# Antibody substitutions against a DUF2283 domain-containing protein

The target was a DUF2283 domain-containing protein from Micrococcales: MSVPHVAIDTEADAAYVYLVPEIEDDEAAQSLVVEVPGGEITIDLDEEGRVLGFEIVGAAALLRPETLEDAEDVTD

The starting antibody Fv, with its heavy chain (HC) and light chain (LC) each numbered sequentially, was: VH: QVQLVQSGAEVKQPGSSVKVSCKTSGDFFRIKTLNWVRQAPGQGLEWMGGINLKRGTTKYAQRFQGRLLITADESATSVYMELSSLRSDDTAVYYCARSRVLWPGSGSFPYWGQGTLVTVSS VL: DIQMTQSPSSLSASVGDRVTITCRASQGFIRNDAWYQQKPGKVPKLLIYAASRLASGVPSRFSGSGSGTDFTLTISSLQPEDVATYYCQKSHGGIWTFGQGTKVDIK

The two are predicted to dock like this:
Amino acid sequence: MSVPHVAIDTEADAAYVYLVPEIEDDEAAQSLVVEVPGGEITIDLDEEGRVLGFEIVGAAALLRPETLEDAEDVTD
Amino acid sequence: QVQLVQSGAEVKQPGSSVKVSCKTSGDFFRIKTLNWVRQAPGQGLEWMGGINLKRGTTKYAQRFQGRLLITADESATSVYMELSSLRSDDTAVYYCARSRVLWPGSGSFPYWGQGTLVTVSS
Amino acid sequence: DIQMTQSPSSLSASVGDRVTITCRASQGFIRNDAWYQQKPGKVPKLLIYAASRLASGVPSRFSGSGSGTDFTLTISSLQPEDVATYYCQKSHGGIWTFGQGTKVDIK
Repeated sequence: MSVPHVAIDTEADAAYVYLVPEIEDDEAAQSLVVEVPGGEITIDLDEEGRVLGFEIVGAAALLRPETLEDAEDVTD
Repeated sequence: QVQLVQSGAEVKQPGSSVKVSCKTSGDFFRIKTLNWVRQAPGQGLEWMGGINLKRGTTKYAQRFQGRLLITADESATSVYMELSSLRSDDTAVYYCARSRVLWPGSGSFPYWGQGTLVTVSS
Repeated sequence: DIQMTQSPSSLSASVGDRVTITCRASQGFIRNDAWYQQKPGKVPKLLIYAASRLASGVPSRFSGSGSGTDFTLTISSLQPEDVATYYCQKSHGGIWTFGQGTKVDIK
């Protein structure tokens, strides 16, 4: 998978902007949460302080329609 | 819609093996991991192992290494667990469970099979 | 494998009480915590994932907090239908571990 890559789960109303092809469950060492009207954006960092990606909760409200349409839909 | 349908109940003798199937519906390649969790009567949940369906890689809890084998059959849209050298304390309900694709939700199991009772008796 | 200690093992509370269940893990990776509810004869139901995210269809009286080695499930106002056993879960290196469970009853 090429990066950056945007995926969306519409049931969870969440999107993820991956800066690495896949995030393992032991890679995230720190998360920084930014609350915004309509949801929140979380910056995930590895143990070296490098950015793994961004989680967008409230994706329908926070992303423009063209971004939502272009994202890979991974809803079950 | 995600559905996980497991094979039926089994009664086994000590020393034998059991193979339990979990048939998935929907998009087999949209599953990140499929996992096996058991629950002995009156006891808690115990993760046994899982398979990453796209990579074909398996991981097992340490206590099941050497006795548990998890395999997948894409053409049958099914995942199997085989537990060998059965003993009476392996009596349990065995569940298959799957994760979502999107991280961080991929670290949890929103979908569970109905469970398969395996009874190990003399 | 991760060692998990869930506490308390059981509790009784009145309808409307605030209930808190705690898990402590031997390793403190983040965003990989989950909580499940299980009623007798039923399959487990996911309540909370990624430490604080509410699963679909779960009432807002359920919340999760913490991450790393210590994390909690809170029921802000206990209801009769919340009588169940609750399990925490953490993942690490493609391995999952469940807590021992907490049985919640109404007085």

All structures were computed rather than measured, and every binding outcome is a prediction drawn from a modeled interface.

1. HC Arg30→Ile and LC Arg31→Lys were together predicted to be harmless, leaving the design about level with the start. In CDR-H1, Ile30 traded a hydrogen bond to the backbone of target Asp73 for packing against target Asp76. In CDR-L1, Lys31 kept the salt bridges to target Asp44 and Glu55 and hydrogen-bonded to target Thr42, suggesting that either positive side chain could serve this acidic patch. Neither substitution was kept.

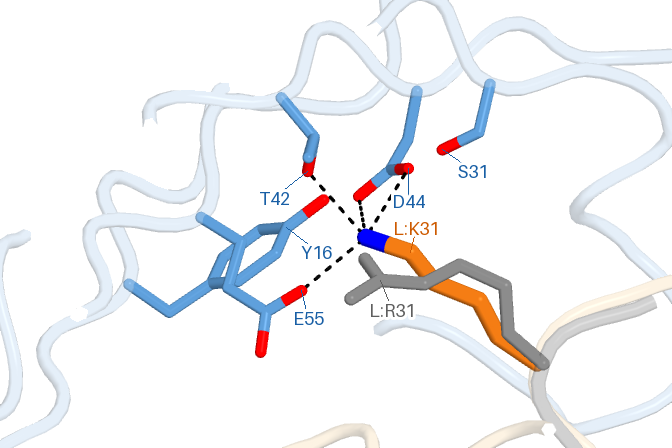
LC Arg31→Lys near target Thr42, Asp44 and Glu55, with the old side chain gray, the new one orange and the target's residues blue. Only one of the repeated predictions is pictured each time, with dashes for its possible hydrogen bonds; some don't hold up in repeat predictions, and the text doesn't count them.

2. The pair HC Lys32→Tyr and HC Trp103→Glu was predicted to be very harmful. Lys32 in CDR-H1 had formed a salt bridge with target Glu22, while Trp103 in CDR-H3 had rested against target Tyr16, Tyr18, Ile23, Ala28 and Asp44. The altered antibody could not be placed reliably, so its contacts were unknown. Losing a positive charge and replacing a large ring with an acid could each be costly on an acidic surface, but this design did not separate them.

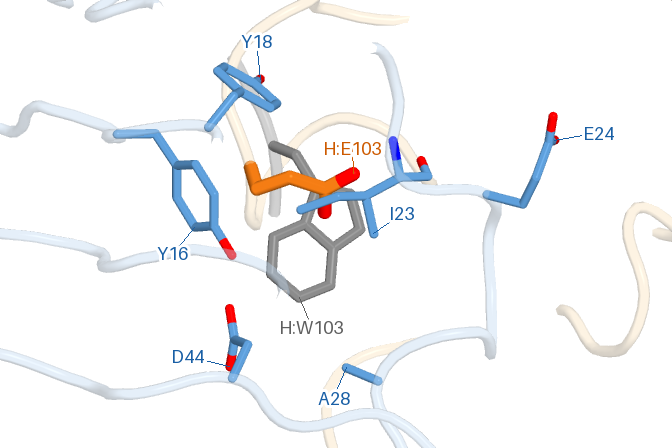
HC Trp103→Glu with target Tyr16, Tyr18, Ile23, Ala28 and Asp44.

3. HC Val101→Pro, in CDR-H3, was predicted to be harmful. Valine had packed against target Val74, whereas proline lay against target Asp76. The neighboring HC Leu102 also lost its packing with target Ala15, Tyr16 and Tyr18. Proline restricts the backbone, and it may have bent the loop enough to unseat that leucine.

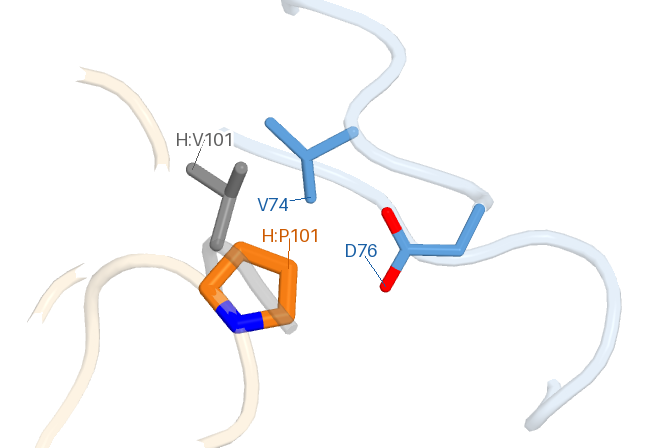
HC Val101→Pro beside target Val74 and Asp76.

4. Combining HC Pro104→Asp in CDR-H3 with LC Phe29→Asp in CDR-L1 was predicted to be neutral. Proline had packed against target Glu55, which Asp104 only grazed. Phenylalanine had leaned on target Asp26, while Asp29 just brushed target Ala28 and Ala29. Elsewhere, the HC Val101 backbone gained a hydrogen bond to target Asp76, but HC Lys32 lost its salt bridge. The contacts did not readily explain why the losses cost so little, and the pair was not adopted.

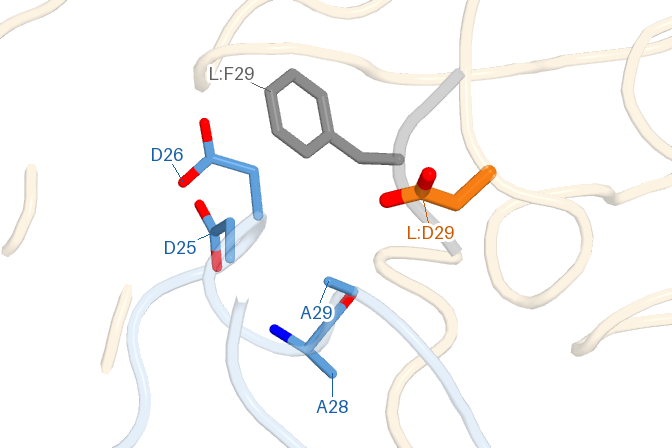
LC Phe29→Asp near target Asp25, Asp26, Ala28 and Ala29.

5. LC Tyr49→Phe with LC Arg53→Tyr was predicted to be harmful. Framework Tyr49 had only skimmed target Ala12, and phenylalanine made no lasting contact. In CDR-L2, Tyr53 preserved packing against target Val57 but could not replace arginine's salt bridges to target Glu40 and Glu55. HC Arg100 also lost its bridge to target Glu11. The missing charge was a plausible cause, although neither substitution was tried alone.

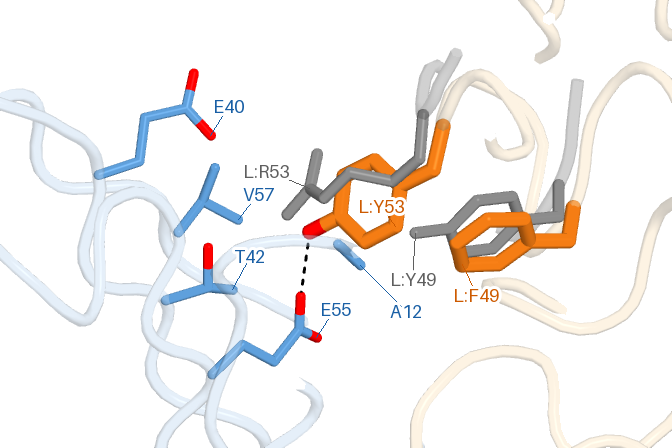
LC Arg53→Tyr and LC Tyr49→Phe with target Ala12, Glu40, Glu55 and Val57.

6. The single substitution HC Arg100→Asn was predicted to be very harmful. From CDR-H3, arginine had formed salt bridges with target Asp9, Glu11 and Asp76, while the shorter, uncharged asparagine found no stable partner. Further along the loop, HC Val101 lost its packing with target Val74, and HC Leu102 with target Asp9. A long, positive side chain thus appeared both to engage this acidic cluster and to help position the residues that followed it.

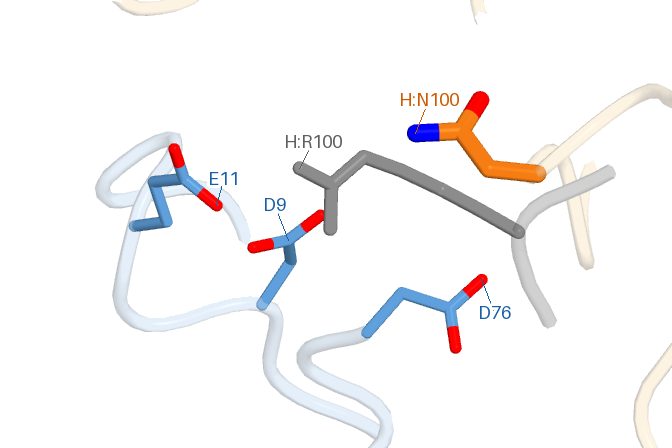
HC Arg100→Asn with target Asp9, Glu11 and Asp76.

7. On its own, HC Lys32→Tyr was predicted to be very harmful. Lysine had paired with target Glu22, and with tyrosine in its place no dependable model of the complex emerged. This substitution was therefore sufficient for a loss like that of design 2, leaving the separate effect of HC Trp103→Glu unknown. Either the lost charge or the bulk of the ring could have been responsible.

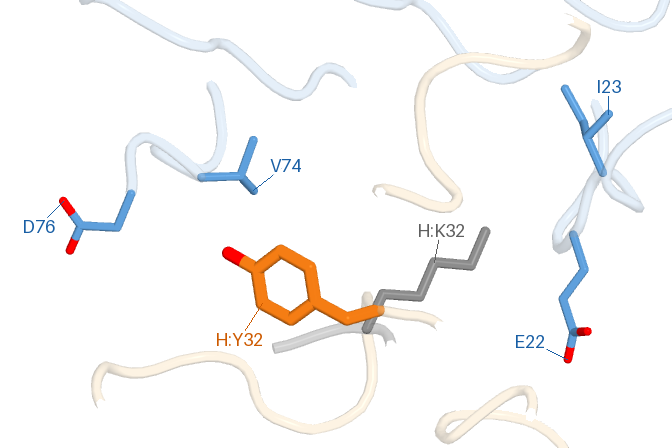
HC Lys32→Tyr near target Glu22, Ile23, Val74 and Asp76.

8. Making HC Arg30→Asn alongside LC Arg31→Tyr was predicted to be harmful. Asn30 gave up the hydrogen bond to the backbone of target Asp73 and hardly reached the surface. Tyr31 lay against target Ser31, without the former salt bridges to target Asp44 and Glu55, and LC Arg53 lost its bridge to target Glu40. Design 1 had altered the same positions harmlessly while keeping the LC charge, which pointed to that charge without proving its role.

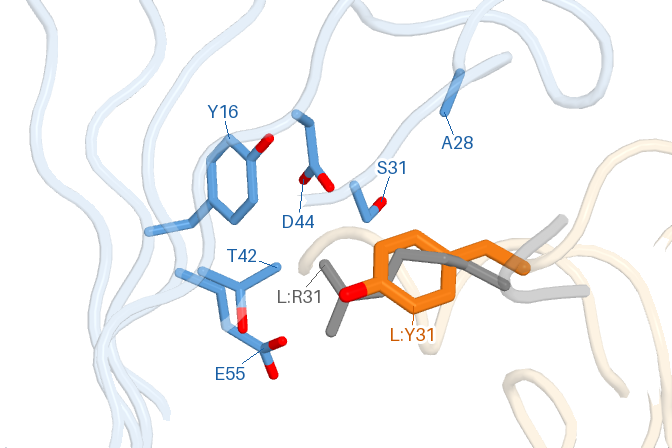
LC Arg31→Tyr with target Ser31, Thr42, Asp44 and Glu55.

9. For HC Leu102→Phe with LC Arg53→Trp, the predicted effect was very harmful. Leu102 in CDR-H3 had nestled among target Ala7, Asp9, Ala14, Ala15, Tyr16, Tyr18 and Val74, mostly strand residues, and Arg53 had bridged target Glu40 and Glu55. The new complex was too uncertain for contacts to be assigned. A rigid ring may have fitted the leucine site poorly, and tryptophan removed a charge, but their shares of the loss were unresolved.

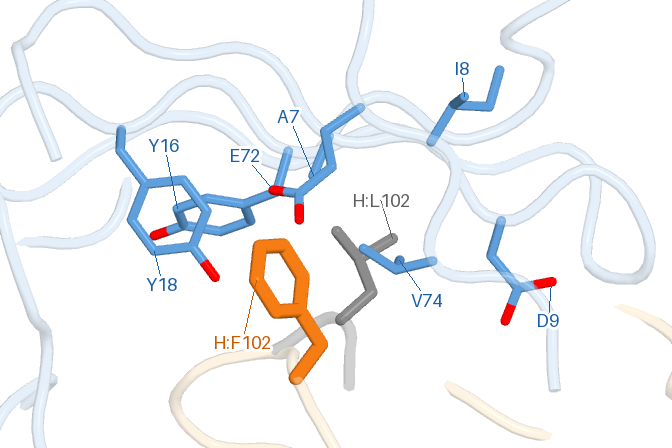
HC Leu102→Phe among target Ala7, Asp9, Tyr16, Tyr18 and Val74.

10. HC Leu102→Phe, now paired with HC Trp103→Ser, was predicted to be harmful. Phenylalanine retained packing with target Asp9, Tyr16 and Val74 but not with the alanines or Tyr18. Serine kept the backbone hydrogen bond to target Tyr18 while giving up all of tryptophan's packing. LC Gly93 and Gly94 also lost their hydrogen bonds to target Asp25. The original leucine and tryptophan seemed to cover this surface better, and the starting antibody remained the best design so far.

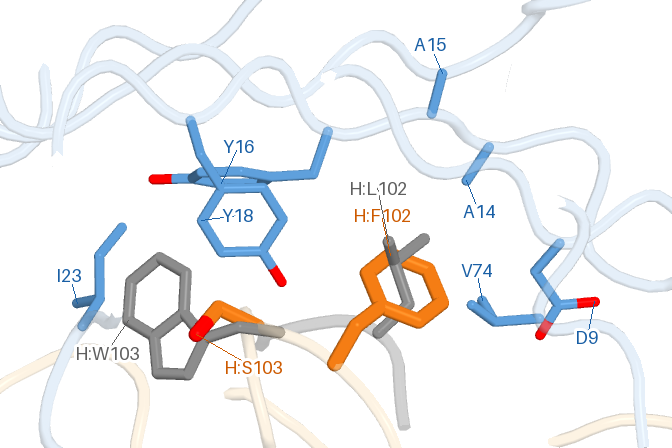
HC Leu102→Phe and HC Trp103→Ser with target Asp9, Tyr16, Tyr18, Ile23 and Val74.

11. Together, HC Arg30→Ser and HC Arg98→Trp were predicted to be harmful. Neither new residue held a contact, so the hydrogen bond from Arg30 to target Asp73 disappeared, as did the salt bridge from Arg98, at the base of CDR-H3, to target Asp76. The antibody shifted, bringing HC Trp103 onto target Ala7, Ala14 and Ala15, while HC Lys32 and Arg55 lost their bridges to target Glu22. Because Arg30 had been replaced harmlessly in design 1, Arg98 was the likelier anchor, though it was not tested alone.

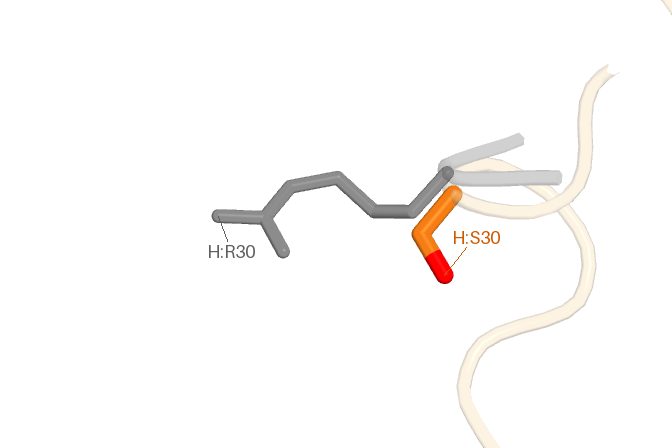
HC Arg30→Ser, with the old binder laid onto the new pose and no target residue near enough to draw.

12. LC Phe29→Arg was predicted to be very helpful. Where phenylalanine had packed only against target Asp26, arginine also lay along target Ala28, Ala29 and Glu47 and formed a salt bridge with Glu47. Its long aliphatic stem apparently supplied packing while its charged tip reached a previously unpaired acid. HC Trp103 adjusted too, exchanging packing with target Ala28 and Asp44 for packing with Asp25 and a hydrogen bond to Asp44. This became the best design so far, and Arg29 was carried forward.

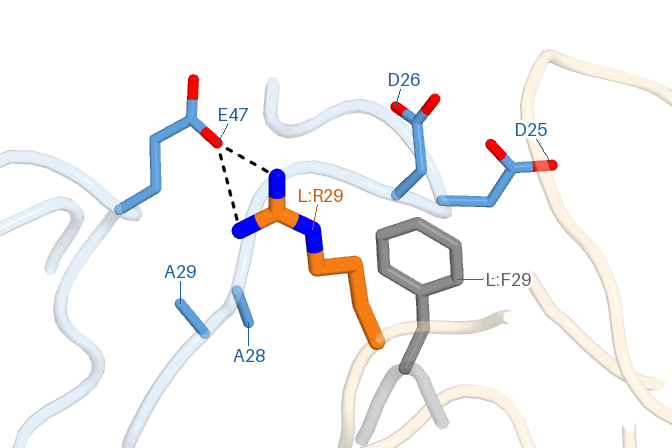
LC Phe29→Arg near target Asp26, Ala28, Ala29 and Glu47.

13. Adding LC Asn32→Gly and LC Gly93→Gln to design 12 was predicted to be harmless but brought no clear gain. In CDR-L1, glycine lost asparagine's hydrogen bond to the backbone of target Asp25. In CDR-L3, Gln93 kept the backbone hydrogen bond to target Asp25 and both packed against and hydrogen-bonded to target Asp26. LC Ile30 meanwhile lost its packing with target Gln30 and Ser31. Gains and losses may have canceled, and the pair was set aside.

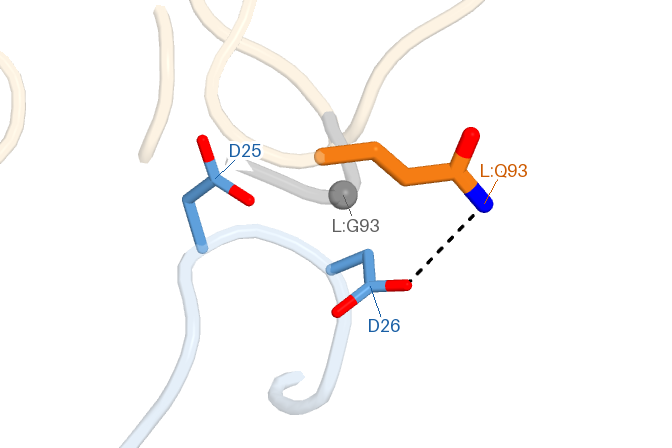
LC Gly93→Gln beside target Asp25 and Asp26.

14. HC Asn52→Arg combined with HC Gly105→Leu was predicted to be helpful. Neither original residue had touched the target consistently. In CDR-H2, Arg52 now formed salt bridges with target Glu22 and Glu24, and in CDR-H3, Leu105 packed against target Asp9. HC Arg100 also gained packing with target Glu11. Added charge beside the acidic loop and added nonpolar surface could both have contributed, so the credit belonged to the pair. Both joined LC Arg29 in the best design so far.

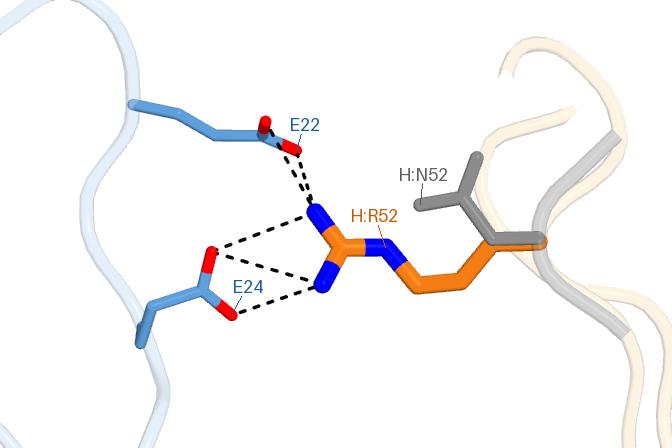
HC Asn52→Arg with target Glu22 and Glu24.

15. Relative to design 14, HC Leu102→Arg was predicted to be very harmful. Leucine's broad packing over the target strands and Val74 gave way to a backbone hydrogen bond with target Tyr18 and a salt bridge with target Glu72. The antibody moved on the surface, and HC Lys32 and Arg100 lost their bridges to target Glu22 and Glu11, respectively. Even on so acidic a target, a new charge pair apparently could not make up for a close fit in this largely nonpolar site.

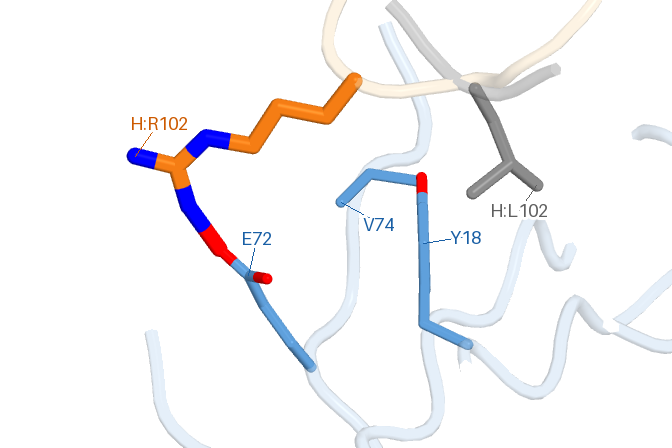
HC Leu102→Arg near target Tyr18, Glu72 and Val74, with the old binder laid onto the new pose.

16. In CDR-L3, LC Gly94→Arg was predicted to be neutral. Glycine and arginine made the same backbone hydrogen bond to target Asp25, and the new side chain formed no salt bridge. Merely placing a positive charge near the acidic loop seemed insufficient, and the substitution was not kept.

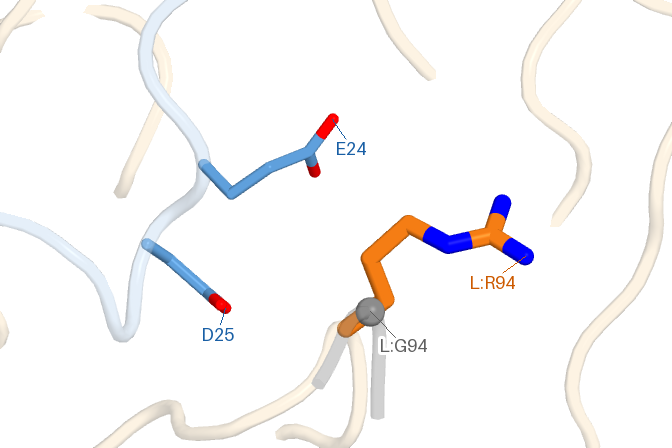
LC Gly94→Arg beside target Glu24 and Asp25.

The best design overall was design 14, which carried LC Phe29→Arg, HC Asn52→Arg and HC Gly105→Leu. Its interface was modeled with confidence, and it was predicted to bind far better than the starting antibody.

Its sequence was: VH: QVQLVQSGAEVKQPGSSVKVSCKTSGDFFRIKTLNWVRQAPGQGLEWMGGIRLKRGTTKYAQRFQGRLLITADESATSVYMELSSLRSDDTAVYYCARSRVLWPLSGSFPYWGQGTLVTVSS VL: DIQMTQSPSSLSASVGDRVTITCRASQGRIRNDAWYQQKPGKVPKLLIYAASRLASGVPSRFSGSGSGTDFTLTISSLQPEDVATYYCQKSHGGIWTFGQGTKVDIK

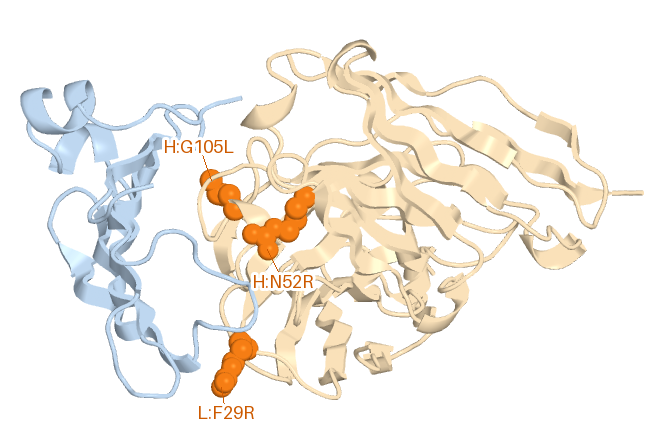
The whole final complex, with the target pale blue, the binder pale orange and the side chains that differ from the start as orange spheres.

The predictions favored a closely fitted nonpolar center surrounded by positive side chains with definite acidic partners. At the center, HC Val101, Leu102 and Trp103 covered the target surface around Tyr16, Tyr18 and Val74. Branched aliphatic residues were preferred at HC 101 and 102, and a large aromatic appeared to suit HC 103, although that position was never changed alone.

Around this center, the clearest support for long, positive side chains came from HC Lys32 facing target Glu22, HC Arg100 facing target Asp9, Glu11 and Asp76, and LC Arg29 reaching target Glu47. Paired substitutions also supported arginine at HC 52, HC 98 and LC 53, arginine or lysine at LC 31, and possibly leucine at HC 105. Some variation was tolerated at HC 30 and 104 and at LC 32, 93 and 94. The predictions argued against replacing the salt-bridging residues with uncharged ones, introducing proline at HC 101, or putting a charge, and perhaps a bulky ring, in the site filled by HC Leu102.